The problem at this site on a bacterial N-acetyltransferase was to fit a mixed surface, where an aromatic ring and a few aliphatic side chains lay among lysines, glutamates and an arginine. A binder had to cover the nonpolar parts without stranding the charges beside them. All structures and changes in binding described here came from a model's predictions, not from experiments.

Target sequence: MQFNIRKFLREDKFEILSMMKVFYSSEAVFTNGSEEIFKRDFEACIENNPYVEGYTFEKDTKILGYAMLAKSFSTEFGKTCIWLEDLYLKPEFRGKGIIPKVIKHVEDNYKDCILRLEVEDENTHAVHVYEKSGFSRLPYVEMKKEL

Starting minibinder, 87 residues: MSEEENKKANKEEKEMLFEQIDEVFEMVEPNEEKRAEKSKELRDYMQEFFDEIDELYENGASEEEVEELKAEKYKKGNKKFVEIDNQ

Co-folded model of the target and the binder:
Amino acid sequence: MQFNIRKFLREDKFEILSMMKVFYSSEAVFTNGSEEIFKRDFEACIENNPYVEGYTFEKDTKILGYAMLAKSFSTEFGKTCIWLEDLYLKPEFRGKGIIPKVIKHVEDNYKDCILRLEVEDENTHAVHVYEKSGFSRLPYVEMKKEL
Amino acid sequence: MSEEENKKANKEEKEMLFEQIDEVFEMVEPNEEKRAEKSKELRDYMQEFFDEIDELYENGASEEEVEELKAEKYKKGNKKFVEIDNQ
């Protein structure tokens, strides 16, 4: 299936916020997020915050899904690290080979980087898909502290 | 699908969109009266487009023609949302 990948536009706001609500309510995400976080994330992408980029998947003016990428520097690998934070398709566009093409697009636009993501061990299908796409497991436990 | 089935699907799609409109304005507009007014304004704007889709089905339009109109209407709806949200 052919489609375009482009950065968020302000006119995407309605659909992006709608999709974020669905994504963060799904089994793919550990926390449900909040409406204030969704608004803040969208605005950060629009304002070109250097740590985050938002991408809309579009075909013939129809929005199919979105991705959000976070950027950091990995001192362990000595390279820019691109995190696949959100990767969401509307239900009717799933199973059409779109996700592999999105990952390929990221690979083509971010040379000499480390690509990382989070997935729960119990989600064996997603783990298998990512391993087949060339991702390798890391042995670390992730920990969070709110400051 | 029959004309009757197409119109039923169109009505269901409209109801889903109207629910989404209400949900998104709950996210972005904290004032209850403004929220209700903004949500209604966008629902009324989109109602006209769903009525046009019903007319296409009544006139025997192809699925391709209907999908082209829907794509145009959703794009205009997204722009209209931004205009209303900024009020």
């Amino acid at each position: 299936m052919q489609f375009n990948i482009r950065k968020f536009l302000r006119e995407d706001k309605f659909e992006i916020l709608s999709m974020m609500k669905v994504f963060y309510s799904s089994e793919a995400v550990f926390t449900n997020g909040s409406e204030e976080i969704f608004k803040r994330d969208f605005e950060a992408c629009i304002e070109n915050n250097p740590y985050v980029e938002g991408y809309t998947f579009e075909k013939d003016t129809k929005i199919l899904g979105y991705a959000m990428l976070a950027k950091s520097f990995s001192t362990e690998f000595g390279k820019t690290c691109i995190w696949l934070e959100d990767l969401y398709l509307k239900p009717e566009f799933r199973g059409k080979g779109i996700i592999p093409k999105v990952i390929k697009h990221v690979e083509d636009n971010y040379k000499d980087c480390i690509l990382r993501l989070e997935v729960e061990d119990e989600n064996t299908h997603a783990v298998h898909v990512y391993e087949k796409s060339g991702f390798s497991r890391l042995p670390y436990v992730e920990m969070k502290k709110e400051l | 699908m029959s004309e009757e089935e197409n119109k039923k699907a169109n009505k269901e799609e409209k109801e889903m969109l109207f629910e989404q409109i209400d949900e998104v304005f709950e996210m972005v507009e904290p004032n209850e009266e403004k929220r209700a007014e903004k949500s209604k304004e966008l629902r009324d704007y989109m109602q006209e487009f769903f009525d046009e889709i019903d007319e296409l089905y009544e006139n025997g339009a192809s699925e391709e023609e209907v999908e082209e109109l829907k794509a145009e209407k959703y794009k205009k709806g997204n722009k209209k949302f931004v205009e209303i949200d900024n009020q």

The binder began with helices 1 and 3 against the target. Each design below carried one or more swaps in the binder and was compared with the incumbent, the best design up to that point.

Glu67His/Asn78Glu changed two polar residues in helix 3: Glu67 had formed a salt bridge with target Lys62, and Asn78 a hydrogen bond with target Glu15. Predicted affinity was far lower, and the model found no reliable placement. Losing the bridge and setting an acid beside Glu15 could both have contributed.

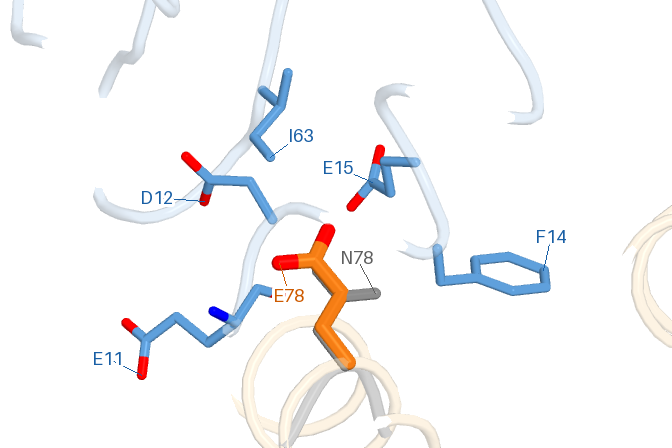
Asn78Glu overlaid on the incumbent's pose near target Glu11, Phe14 and Glu15, with the old side chain gray, the new one orange and target residues blue. Each close-up shows one of several predicted models, with close polar atoms joined by dashes; the text follows the consensus of the predictions, so the two can differ.

Asn78Phe put an aromatic ring in place of the same amide partner of target Glu15. It was predicted to impair binding severely, leaving the pose uncertain. The ring could not donate the hydrogen bond and probably suited that acidic spot poorly.

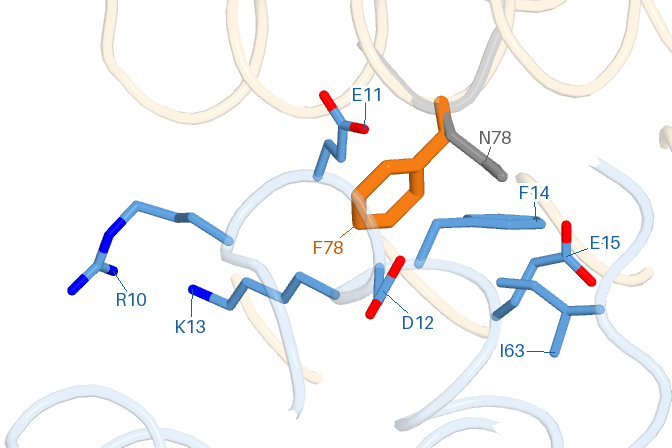
Asn78Phe overlaid on the incumbent's pose near target Glu11, Phe14 and Glu15.

In Glu23Gln/Val24Met, helix 1 gave up a glutamate that grazed target Lys21 and a valine that rested on target Phe14, Leu17 and Ser18. The design was much less likely to bind, by the model, and had no dependable pose. Methionine may have crowded the valine's space, although the lost charge could also have mattered.

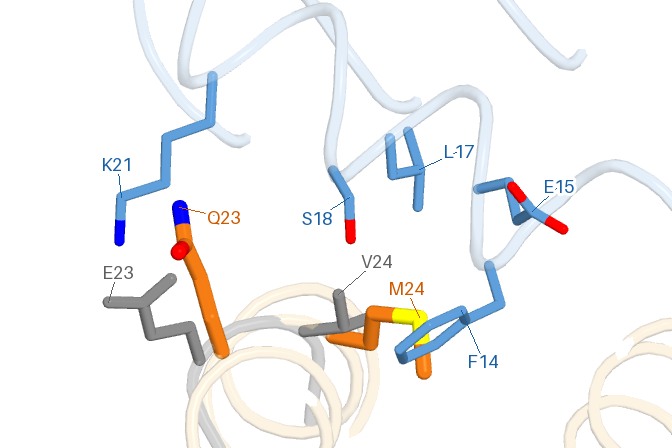
Glu23Gln/Val24Met overlaid on the incumbent's pose near target Phe14, Leu17, Ser18 and Lys21.

Val24Ile/Asn78Gln added one carbon each to the valine against target Phe14 and the asparagine bonded to target Glu15. The pair was far inferior by the score, with no convincing complex. Such conservative swaps suggested a tight geometric requirement at one position or both.

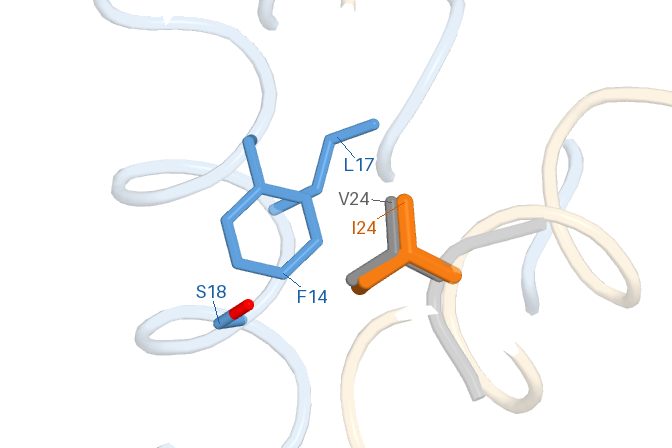
Val24Ile with target Phe14, Leu17 and Ser18.

Ala71Gly/Asn78Arg replaced an alanine that brushed target Asp60 and Thr61, along with the asparagine at target Glu15. Predicted affinity was higher, and this became the incumbent. The Gly71 backbone hydrogen-bonded to target Thr61. Arg78 formed a salt bridge with target Glu15, lay against Ile63 and bonded to the Thr61 backbone. A long cation plausibly linked the acid and the loop, but neither swap was tested alone.

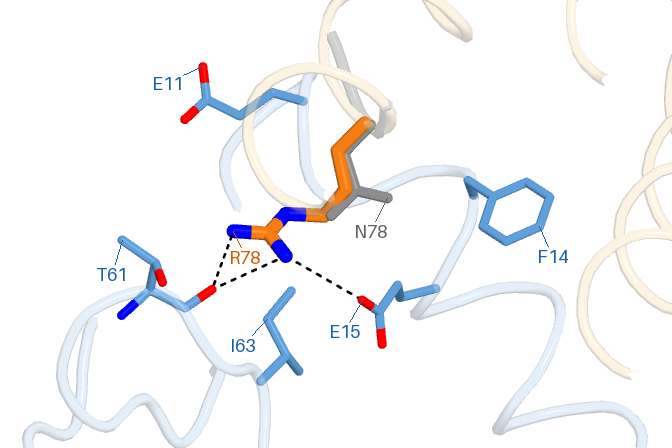
Asn78Arg with target Glu15, Thr61 and Ile63.

Gly71Leu added a side chain where the backbone had bonded to target Thr61. The swap was predicted to diminish binding and was dropped. Leu71 touched target Lys62 but lacked the hydrogen bond, so its bulk may have held the helix off the loop.

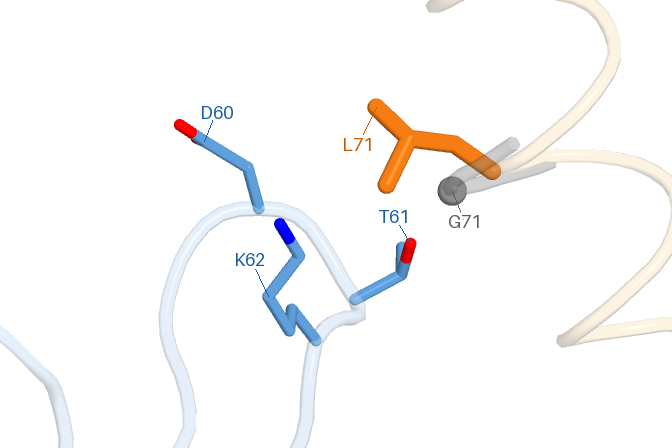
Gly71Leu with target Asp60, Thr61 and Lys62.

Gln20Arg/Tyr74Arg replaced a glutamine that skimmed target Phe14 and Ser18 and a tyrosine with no consistent target contact. The design was superior by the score and took over as incumbent. Arg20 lay on target Phe14 and hydrogen-bonded to Ser18, though close to the like charge of Lys90. Arg74 bonded to target Thr61 and leaned on it and Lys62. Together these contacts apparently outweighed the loss of the binder's Glu67 salt bridge, Gly71 hydrogen bond and Arg78 packing against target Glu15.

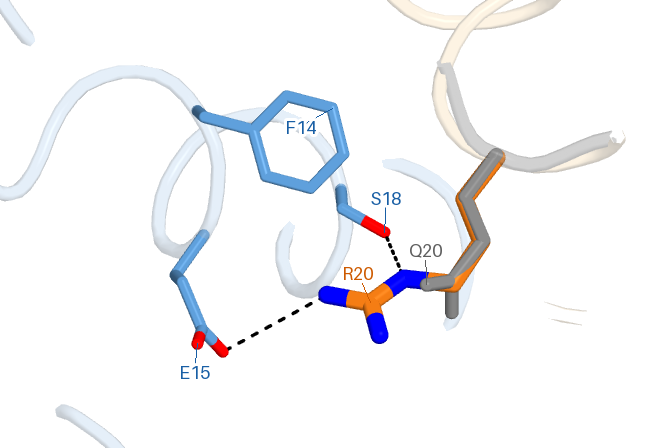
Gln20Arg with target Phe14, Glu15 and Ser18.

Met27Lys/Arg78His altered both helices. Met27 had nestled against target Leu17, Lys21 and Glu35, its backbone bonded to Lys39, while Arg78 had bridged target Glu15 and the Thr61 backbone. Predicted affinity fell steeply, and no clear pose emerged. Lysine brought charge to a packing position near other lysines, and histidine probably lacked arginine's reach.

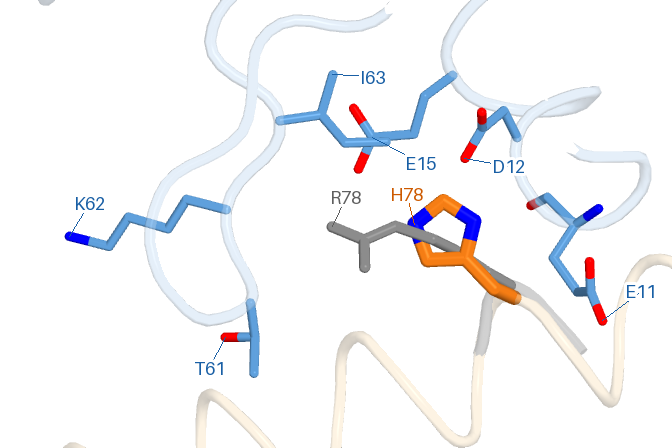
Arg78His overlaid on the incumbent's pose near target Glu15, Thr61 and Ile63.

Glu23Arg/Gly71Ser involved residues that by then only grazed target Lys21 and Thr61, respectively. The model rated binding far less likely and could not settle the complex. Repulsion from Lys21 or crowding at the loop was possible, but such light contacts did not explain the size of the drop.

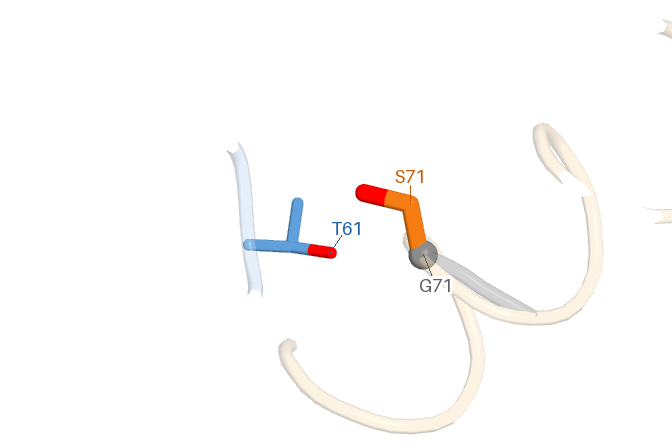
Gly71Ser overlaid on the incumbent's pose beside target Thr61.

Leu17Asp/Met27Tyr exchanged the binder's leucine on target Phe14 and its methionine against target Leu17, Lys21 and Glu35. This was predicted to impair binding greatly. Asp17 made no lasting contact. Tyr27 reached target Phe38 and kept Leu17 and Glu35, but lost Lys21 and the backbone bond to Lys39. Binder Val28 also left target Lys39, and the Arg78 salt bridge disappeared. Uncovering Phe14 and wedging in a rigid ring were both plausible causes.

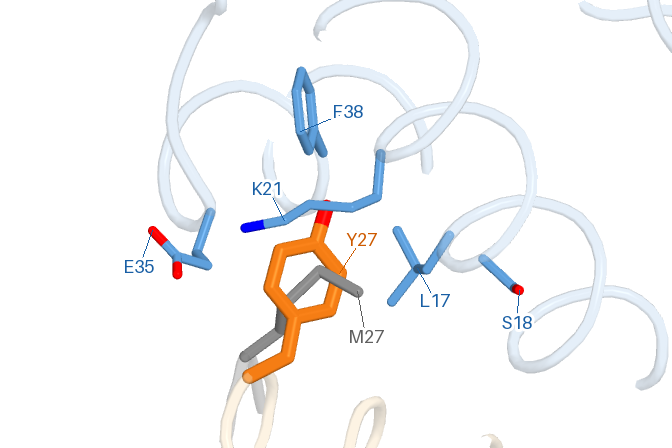
Met27Tyr with target Leu17, Lys21, Glu35 and Phe38.

Val82Tyr enlarged the residue resting on target Arg10. The result was inferior by the score. Tyr82 still touched Arg10, while binder Arg78 traded its salt bridge with target Glu15 for simple packing. The ring found no new partner and may have nudged helix 3.

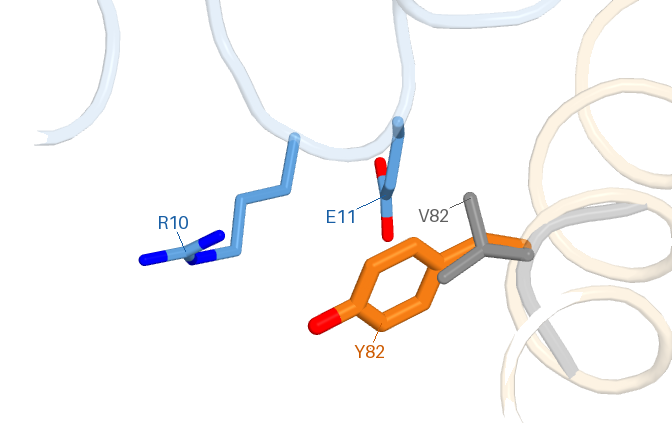
Val82Tyr with target Arg10 and Glu11.

Glu67Phe/Arg78Pro removed a glutamate now only brushing target Lys62 and the arginine engaging target Glu11, Glu15, Thr61 and Ile63. Predicted affinity was much lower, with no trustworthy pose. Proline could not reproduce the arginine's bonds and tends to distort helices, though Phe67 may have shared the blame.

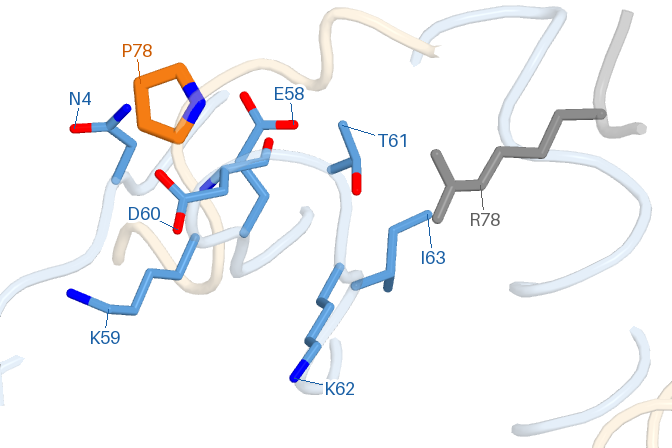
Arg78Pro overlaid on the incumbent's pose near target Thr61, Lys62 and Ile63.

Val24Ala trimmed the side chain lying against target Phe14 and Ser18. It was predicted to diminish binding sharply, and the placement became uncertain. Alanine probably left a gap; with the earlier paired swaps to larger residues, this suggested a space sized for valine.

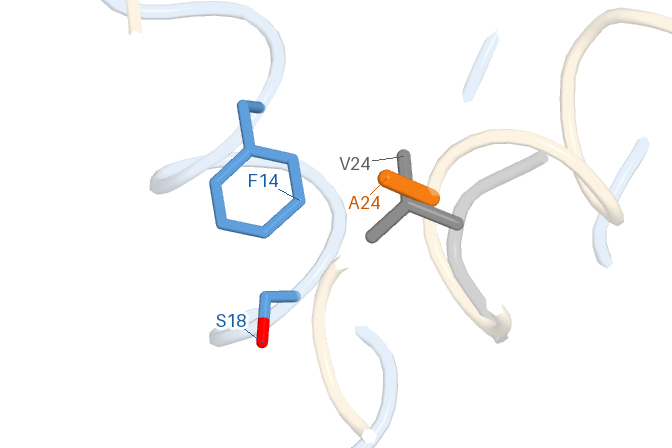
Val24Ala overlaid on the incumbent's pose near target Phe14 and Ser18.

Met16Glu changed a helix 1 residue with no regular target contact. The design was more likely to bind, by the model, and became the incumbent. Glu16 made no steady contact either, and binder Arg78 shifted from a salt bridge to packing against target Glu15. The contacts did not explain the gain; glutamate might have steadied the helix by pairing with binder Arg20 a turn away.

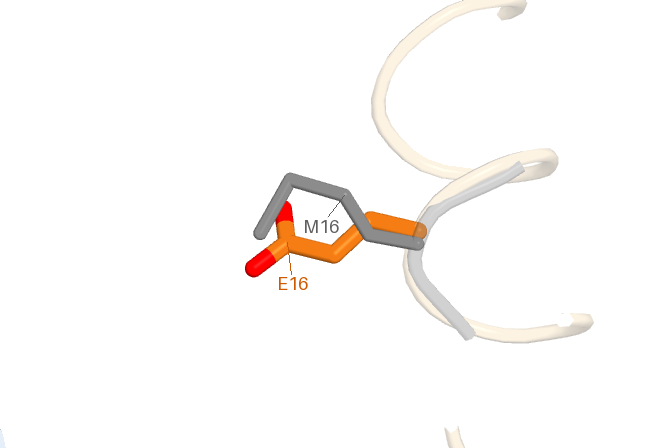
Met16Glu, with no target residue close enough to be drawn.

Phe81Leu took away the ring that lay on target Lys13 and Phe14. Predicted affinity dropped heavily, and the complex was no longer well defined. Leucine was still hydrophobic, so the ring's size and flat face seemed to matter.

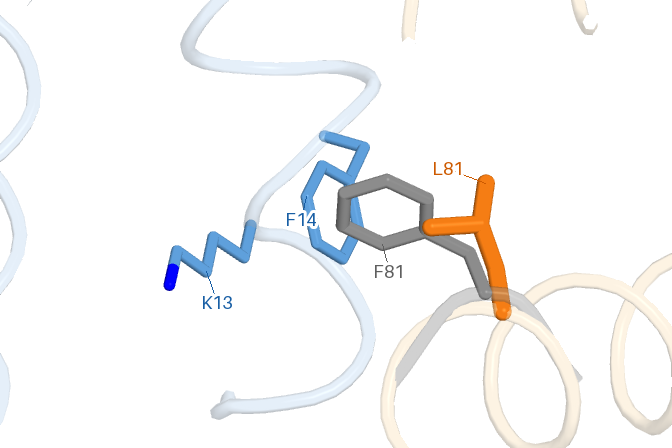
Phe81Leu with target Lys13 and Phe14.

Arg20His/Ile21Ala shortened two neighbors on target Phe14; Arg20 also had a hydrogen bond to target Ser18 and, by now, a salt bridge with Glu15. The design was markedly inferior by the score. Both new residues still touched Phe14, but His20 made neither polar bond. Binder Leu42 met target Phe14, and Arg78 regained its Glu15 salt bridge, evidently without offsetting the lost bonds or the thinner cover over the ring.

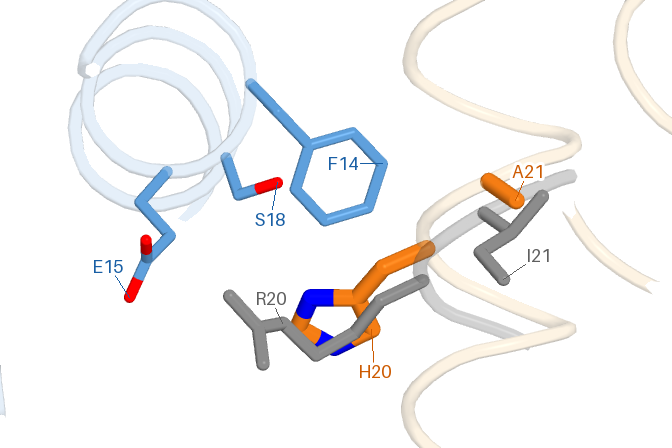
Arg20His/Ile21Ala with target Phe14, Glu15 and Ser18.

Ile21Val removed one carbon from the isoleucine on target Phe14. Predicted affinity was essentially unchanged, and the incumbent stayed. Val21 kept the contact, suggesting that either branched side chain sufficed.

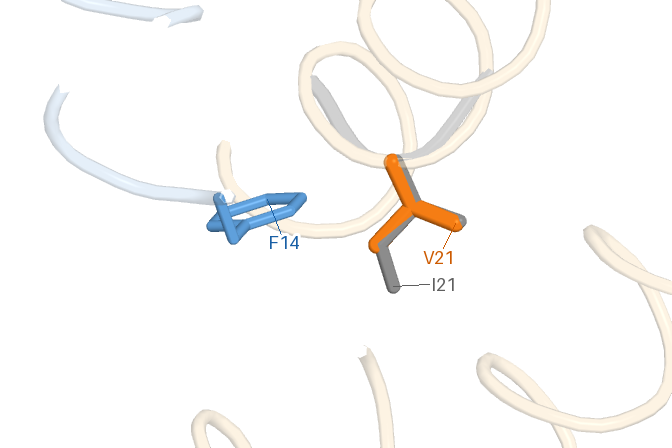
Ile21Val with target Phe14.

The best design overall carried Met16Glu/Gln20Arg/Ala71Gly/Tyr74Arg/Asn78Arg. It was far superior to the start by the score, and its interface was predicted with confidence.

Final sequence: MSEEENKKANKEEKEELFERIDEVFEMVEPNEEKRAEKSKELRDYMQEFFDEIDELYENGASEEEVEELKGEKRKKGRKKFVEIDNQ

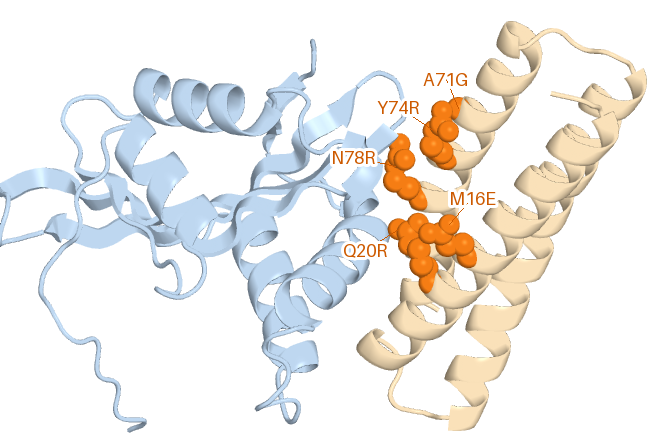
The final complex, with the target pale blue, the binder pale orange and side chains that differ from the start as orange spheres.

The predictions favored a close nonpolar fit around target Phe14, supplied by binder Leu17, isoleucine or valine at 21, valine at 24 and an aromatic ring at 81. Single swaps supported Val24 and Phe81 most directly. Beside this core, flexible Met27 and Val28 covered the area from target Leu17 to Lys39, compact Val82 met target Arg10, and Asp85, never varied, paired with target Lys13.

At the polar edge, the model preferred long hydrogen-bond donors: arginines at binder positions 20, 74 and 78, reaching target Glu15, Ser18 and the Thr61 loop, on which binder Lys75 also rested. All three arrived in paired swaps, so their individual shares remained unknown. Glycine was favored over leucine at 71, and glutamate over methionine at 16, away from the target.

The predictions argued against shrinking Val24 or Phe81, adding bulk at 71 or 82, and placing phenylalanine at 78. Less certainly, because the swaps came in pairs, they disfavored enlarging Val24, replacing Glu23 or Met27, putting an acid at 17, and using shorter or acidic residues at the positions facing target Glu15.